Nanobody mutations at the surface of ribosomal protein uS10

The target is small ribosomal subunit protein uS10 from Acinetobacter baumannii: MSNQRIRIRLKSFDHRLIDQSAQEIVETAKRTGAQVCGPIPMPTRIERFNVLTSPHVNKDARDQYEIRTYKRLIDIVQPTDKTVDALMKLDLAAGVDVQIALG

The starting binder is a 120-residue nanobody (VHH): QLQLQESGPGLVKPSETLSLTCTVSGGSISSLGYVWGWIRQPPGKGLEWIGHIGLLRIRHYNPSLENRVTISVDTSKNQFSLKLSSVTAADTAVYYCARLYYENGAIDHRGQGTLVTVSS

In silico complex, binder last:
């Protein structure tokens, strides 16, 4: 009923880390017999800013930096009891933010 | 019949870490639709939510405590735990473990509670 799918949203500044974590979740869920949609890449958030390279020297000297936030969406459809147990045991790497919705 | 039982020391010295374990019986900690949490009641006061842990070991903590709280789960033992660091007398309370509904955080089942006193 109300828990017919588990929707997992991942965010990270590191694209290798997010893809590794997404694959771990997908493989874990598939091993338990659940149907998995994704990982679907969502639009990457890009923020750009300037940083002064030397506060004691020419203020016009600057480095330009950007921060990218990568996003992935995974839907686990018709999770089994084994699926829930496996996801409770899974230990994801630090640096990936995870949000879950049941529905 | 689902039962939750708190265990751990009843006396903790100031500045040390309070550590409690909740053993779940009559049901699985690996249950969809629930999160597993800790609640406390200081003497003469109402219940205070400490935090909870759920699927993918996602943790949510009361902001007033979050820099001192760690909640962990061990699915093989059907247990979850609380560590509260740097305790003071203000942390003296009855501590309860609980199964909470994922949707709204309401208590589904709660343990008997265990008194933890922080004293020299």
């Amino acid at each position: 009923m109300s828990n017919q799918r588990i929707r997992i949203r991942l965010k990270s500044f590191d694209h290798r880390l997010i893809d590794q974590s997404a694959q771990e979740i997908v493989e874990t869920a598939k091993r338990t017999g659940a149907q998995v949609c994704g990982p679907i890449p969502m639009p990457t958030r890009i923020e750009r800013f300037n940083v002064l390279t030397s506060p004691h020297v020419n203020k016009d000297a600057r480095d330009q930096y950007e921060i990218r936030t990568y996003k992935r969406l995974i839907d686990i459809v018709q999770p089994t009891d084994k699926t829930v147990d496996a996801l409770m045991k899974l230990d994801l790497a630090a640096g990936v933010d995870v949000q879950i919705a049941l529905g | 019949q689902l039962q939750l039982q708190e265990s751990g020391p009843g006396l903790v010295k100031p500045s040390e870490t309070l550590s409690l374990t909740c053993t779940v019986s009559g049901g699985s900690i690996s249950s969809l639709g629930y999160v597993w949490g800790w609640i406390r009641q200081p003497p003469g006061k109402g219940l205070e939510w400490i935090g909870h842990i759920g699927l993918l070991r996602i943790r949510h903590y009361n902001p007033s405590l979050e820099n001192r709280v760690t909640i962990s789960v061990d699915t093989s033992k059907n247990q979850f735990s609380l560590k509260l660091s740097s305790v003071t007398a203000a942390d003296t309370a009855v501590y309860y473990c609980a199964r909470l509904y994922y949707e709204n955080g309401a208590i589904d089942h709660r343990g008997q509670g265990t008194l933890v006193t922080v004293s020299s």

The target site is a hydrophobic patch where strand residues Ile6, Ile8, Val98, Ile100 and Leu102 meet helical residues Ile25, Val84, Leu87 and Met88. The nanobody covers it with Leu55, Leu56 and Ile58 from its CDR2 loop, Leu32 from CDR1 and Tyr102 from CDR3. Binder Ser30 hydrogen-bonds to target Asp85.

Numbering is sequential along each chain and follows no antibody scheme. All structures and effects on binding are computed, and none has been tested experimentally. Each round mutates the parent sequence, meaning the best design so far.

1. What does G54T do in CDR2? Predicted affinity decreases, and the parent sequence stays. Binder Gly54 only grazes target Met88, and the threonine variant has no reliable modeled placement. Glycine may allow a loop shape that a branched side chain resists.

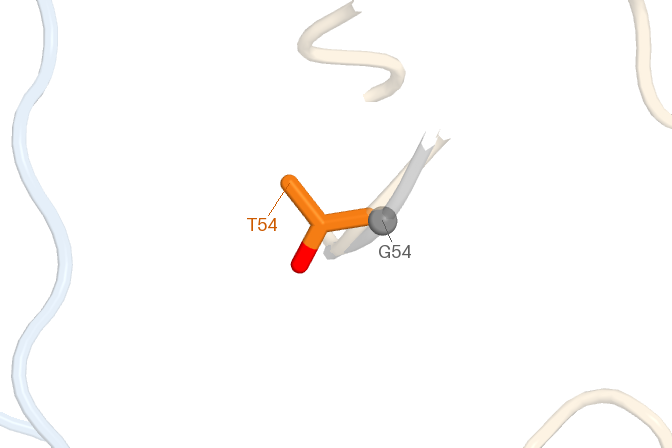
G54T has no target residue near enough to draw; close-ups show old side chains in gray, new ones in orange and target residues in blue. Each close-up shows one of several predicted models, with close polar atoms joined by dashes; the text follows the consensus of the predictions, so the two can differ.

2. How does R57W fare? Predicted affinity is far lower, so arginine remains. Binder Arg57 hydrogen-bonds to the backbone of target Met88 and rests against Lys89. The variant cannot be positioned with confidence, but a bulky, rigid ring plausibly suits this polar edge less than a flexible chain does.

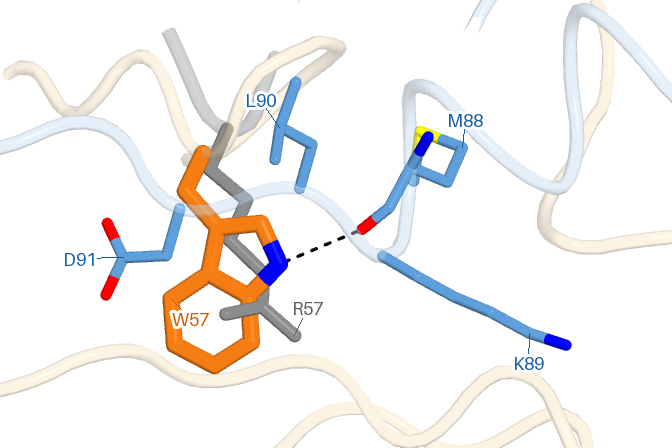
R57W is shown with target Met88, Lys89, Leu90 and Asp91.

3. What follows from I29D in CDR1? The variant is inferior by the score and is dropped. Binder Ile29 hardly reaches target Met88, and the aspartate variant's placement is uncertain. Position 29 may support the loop through hydrophobic packing, which a charge would disturb.

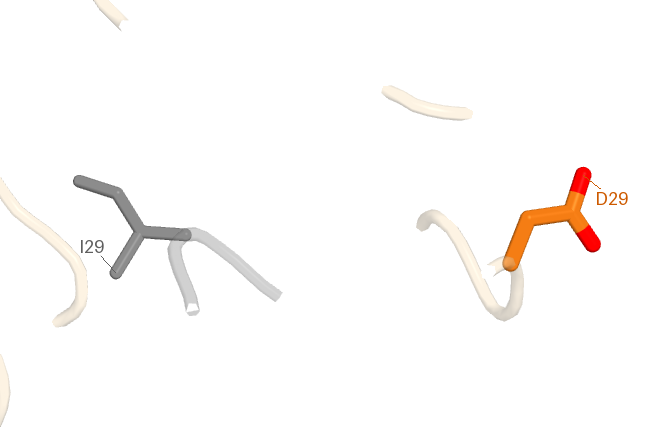
I29D is shown with the old binder laid onto the new pose and no target residue within drawing range.

4. Does L56I make a difference? Predicted affinity is essentially unchanged, and leucine stays. Both side chains contact target Ile8, Ile25, Leu87, Leu90 and Ile100, and the main-chain hydrogen bond with Leu87 persists. Isoleucine adds target Leu92, and binder Arg59 gains a salt bridge to target Asp91, while binder Leu55 loses target Ile6 and Leu87. Such gains and losses may cancel.

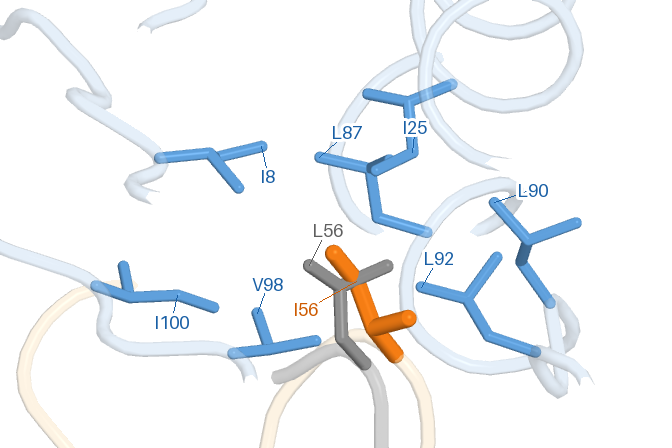
L56I appears among target Ile8, Ile25, Leu87, Leu90, Leu92 and Ile100.

5. What happens with Y102E in CDR3? The variant is about level by the score and is not adopted. Binder Tyr102 hydrogen-bonds to the backbone of target Ile100 and lies against target Leu102, whereas glutamate only brushes them. The tyrosine's contacts apparently contribute little overall.

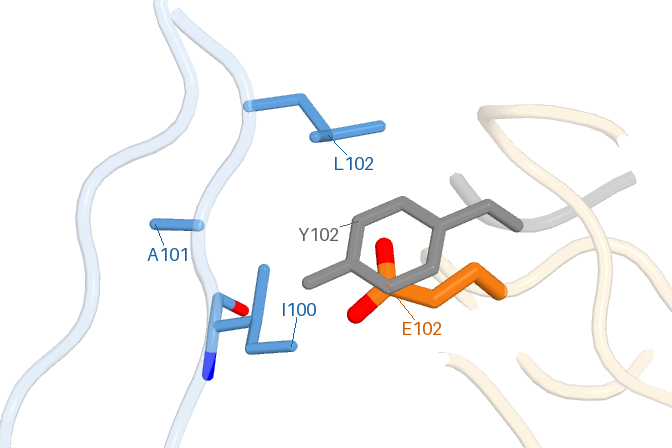
Y102E is drawn beside target Ile100, Ala101 and Leu102.

6. How do I29V/S31T/R57Q act together? Predicted affinity is far higher, and this becomes the parent sequence. Binder positions 29 and 31 still only skim target Met88 and Val84, respectively. Where Arg57 bonds to the backbone of target Met88, Gln57 bonds to those of Lys89 and Leu90. Binder framework residue Val73 also gains contact with target Met88. Glutamine's neutral amide may fit this exposed backbone well, though the gain cannot be assigned to one mutation.

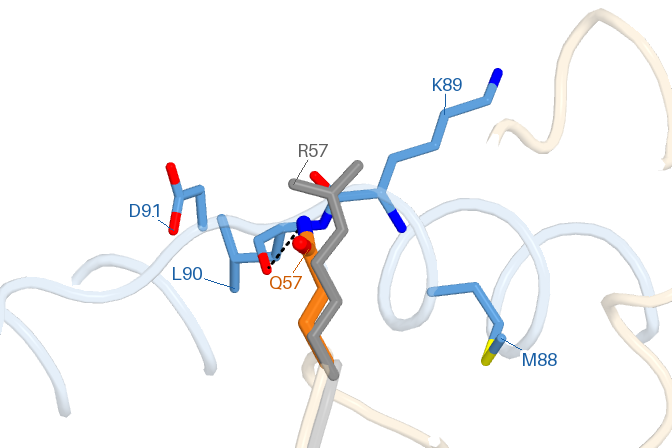
R57Q is shown beside target Met88, Lys89, Leu90 and Asp91.

7. What is the effect of Y102H? Predicted affinity increases, and histidine is carried forward. Like tyrosine, it bonds to the backbone of target Ile100 and touches target Leu102, but it also packs against Ile100. The smaller ring may sit more snugly along this strand, outweighing a lost contact between binder Thr75 and target Met88.

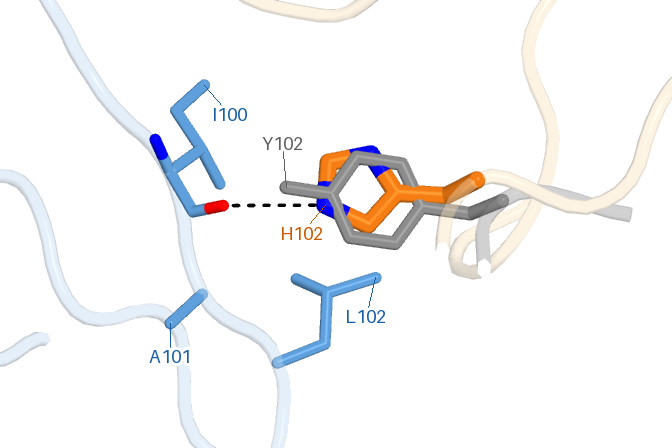
Y102H appears with target Ile100, Ala101 and Leu102.

8. How does L56I behave in this parent sequence? Predicted affinity holds about steady, so Leu56 is retained. Isoleucine loses target Leu90 but keeps the other hydrophobic partners and the main-chain bond with target Leu87. The pocket seems to accept either branching pattern at this size.

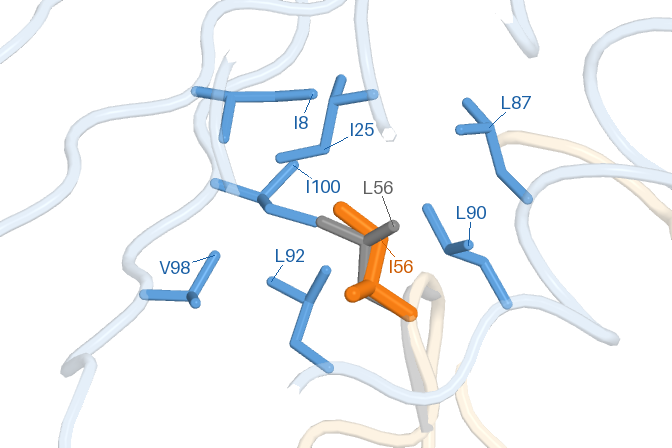
L56I is drawn with target Ile8, Ile25, Leu87, Leu90, Leu92 and Ile100.

9. What comes of shortening the amide side chain with Q57N? Predicted affinity is lower, and glutamine stays. Binder Gln57 bonds to the backbones of target Lys89 and Leu90. Asparagine bonds to those of Met88 and Leu90, and also touches and hydrogen-bonds to target Asp91. More contacts need not mean a better fit: glutamine's reach to the Lys89 backbone may matter more.

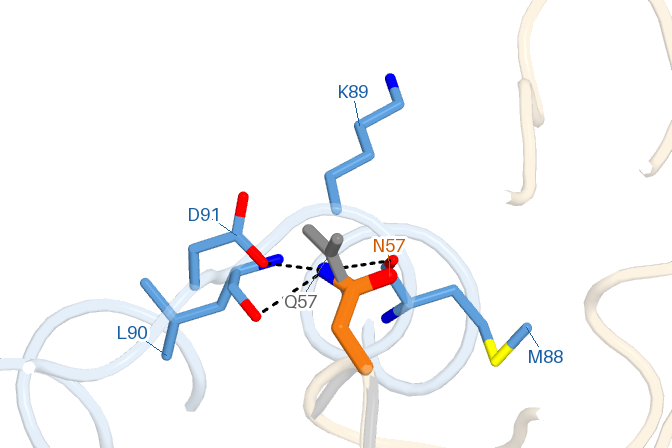
Q57N appears alongside target Met88, Lys89, Leu90 and Asp91.

10. Where does T31I/Q57R/H102Y rank? It is inferior by the score and is set aside. Binder position 31 remains at the fringe of target Val84. Arg57 trades glutamine's backbone bonds for one to target Met88, plus packing against Lys89. Tyr102 keeps the bond to target Ile100 but loses histidine's packing. These changes agree with rounds 6 and 7, although their separate costs are unknown.

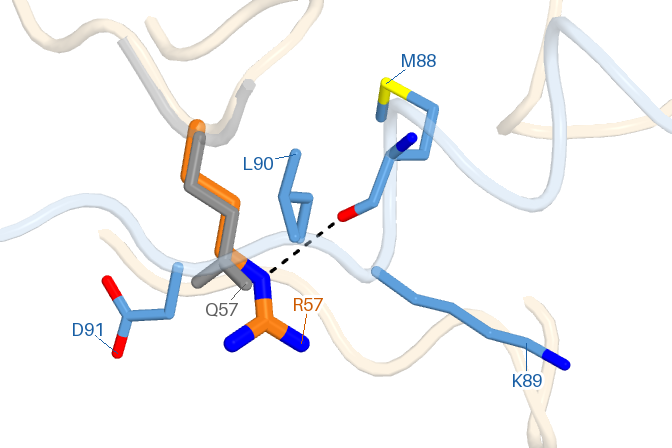
Q57R is drawn with target Met88, Lys89, Leu90 and Asp91.

11. What does L32Y do in CDR1? Predicted affinity increases slightly, and tyrosine joins the parent sequence. It keeps leucine's contacts with target Gln4, Ile6, Val84 and Leu102, reaches Pro79, and hydrogen-bonds to the backbones of Arg5 and Gly103. Binder Leu55 also picks up target Val84. The larger ring probably fills this end of the site a little better.

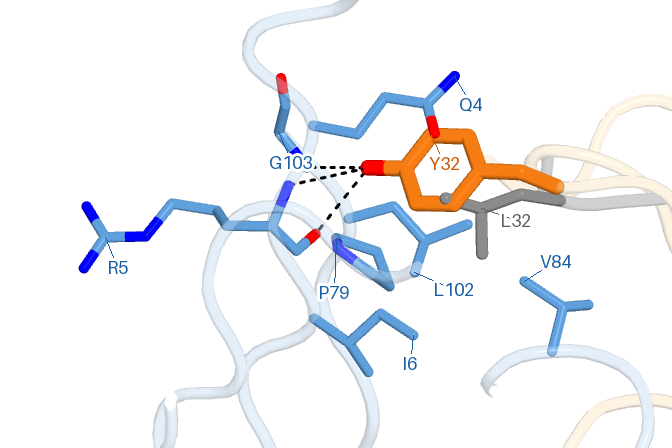
L32Y is shown among target Gln4, Arg5, Ile6, Pro79, Val84, Leu102 and Gly103.

12. How does G33I, next door, compare? Predicted affinity decreases, so glycine is kept. Either residue makes only glancing contact with target Leu102. In the variant, binder Tyr32 loses both bonds to the target backbone, and binder Leu55 loses target Val84. These shifts may be symptoms of a loop strained by replacing flexible glycine, but they do not establish the cause.

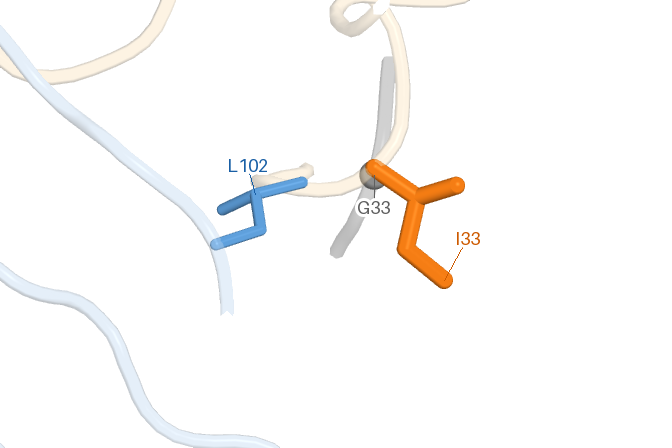
G33I is drawn near target Leu102.

13. What happens when Y32F removes the hydroxyl? The two designs are roughly tied by the score, and tyrosine stays. Phenylalanine preserves the ring's packing, including target Pro79, and touches Arg5, but forms neither hydrogen bond. This suggests that ring packing supplies the small gain in round 11, and that losing those bonds does not by itself explain round 12.

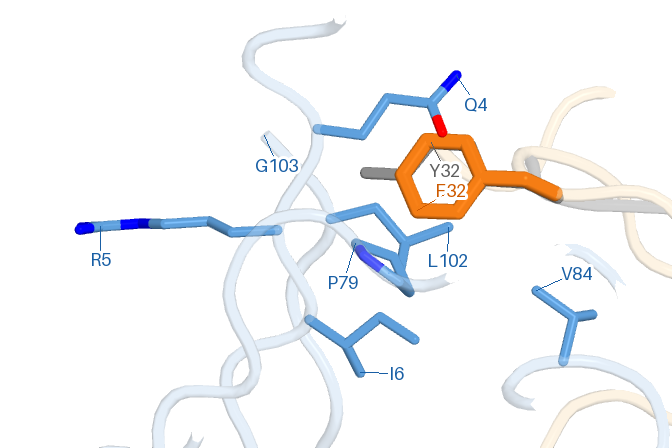
Y32F appears with target Gln4, Arg5, Ile6, Pro79, Val84, Leu102 and Gly103.

14. What is the combined effect of Y32L/Q57G/N104D? Predicted affinity decreases sharply, and the parent sequence stands. Binder Leu32 loses target Pro79 and Leu102 along with both hydrogen bonds. In this parent, Gln57 bonds to the backbone of target Lys89 and leans on Asp91, whereas glycine offers only a main-chain bond with target Leu90. Binder position 104 has no lasting target contact in either form. The losses at 32 and 57 plausibly outweigh new polar links from binder Arg59 and Thr75 to target Asp91 and Asp85, but no mutation is isolated here.

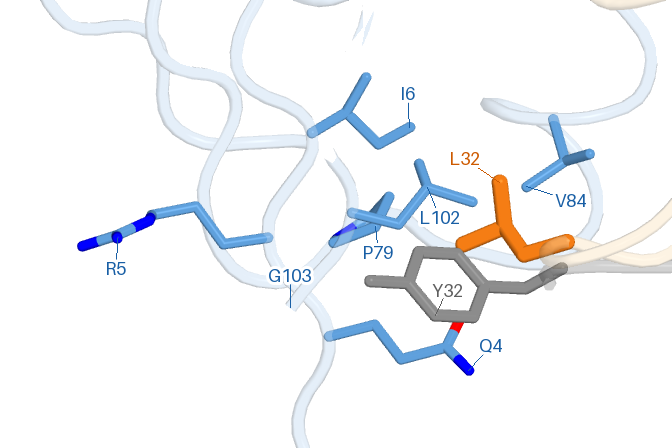
Y32L is drawn among target Gln4, Arg5, Ile6, Pro79, Val84, Leu102 and Gly103.

15. How do the aromatic mutations V29Y/L56F/I58W fare? The variant is far inferior by the score and is discarded. In the parent sequence, Val29 just reaches target Met88, Leu56 occupies the hydrophobic pocket, and Ile58 covers target Val98 and Ile100. No dependable arrangement emerges for the variant. The rings may overcrowd the interface or distort the loops, and any of the three could be responsible.

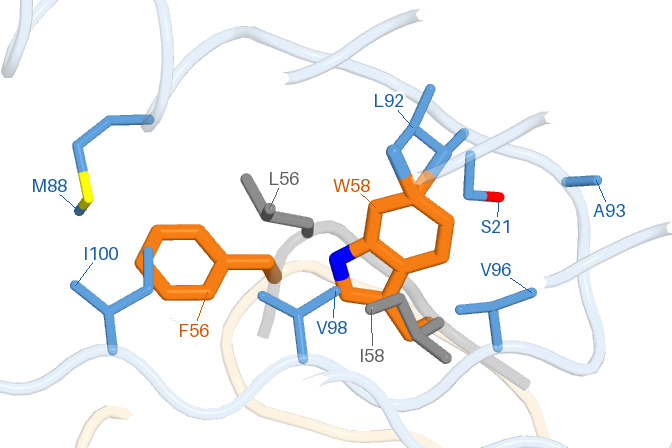
L56F/I58W is shown near target Ser21, Met88, Leu92, Val96, Val98 and Ile100, with the old binder laid onto the new pose.

The best design overall comes from round 11 and carries I29V/S31T/L32Y/R57Q/Y102H. Its interface is modeled with confidence, and its predicted affinity is far higher than that of the starting binder.

Its sequence is: QLQLQESGPGLVKPSETLSLTCTVSGGSVSTYGYVWGWIRQPPGKGLEWIGHIGLLQIRHYNPSLENRVTISVDTSKNQFSLKLSSVTAADTAVYYCARLYHENGAIDHRGQGTLVTVSS

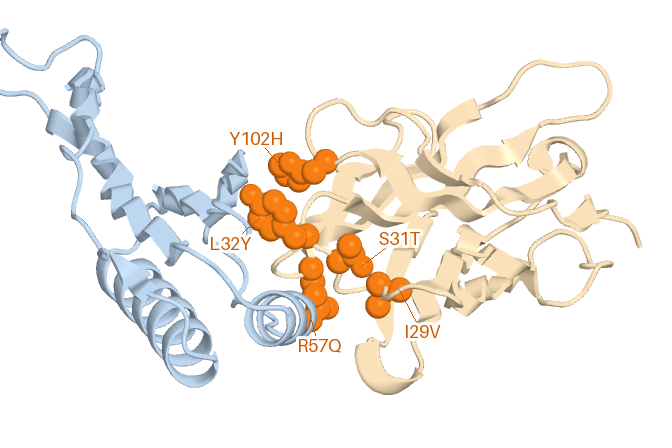
The final complex shows the target in pale blue and the binder in pale orange, with side chains that differ from the start as orange spheres.

Against this target, the predictions favor an aliphatic core at binder positions 55, 56 and 58, spanning target Ile6, Ile8, Leu87, Val98 and Ile100. Leucine and isoleucine serve about equally at 56. Around that core, binder Ser30 bonds to target Asp85, and framework residues Val73 and Thr75 rest on target Met88.

At the edges, the predictions favor glutamine at binder position 57 to reach the target backbone near Lys89, histidine at 102 to lie along target Ile100 and Leu102, and, more mildly, an aromatic ring at 32 with an optional hydroxyl. They also favor keeping binder Gly33 and Gly54 and an aliphatic residue at 29. They count against aspartate at 29, tryptophan or asparagine at 57, and large rings placed together at 29, 56 and 58.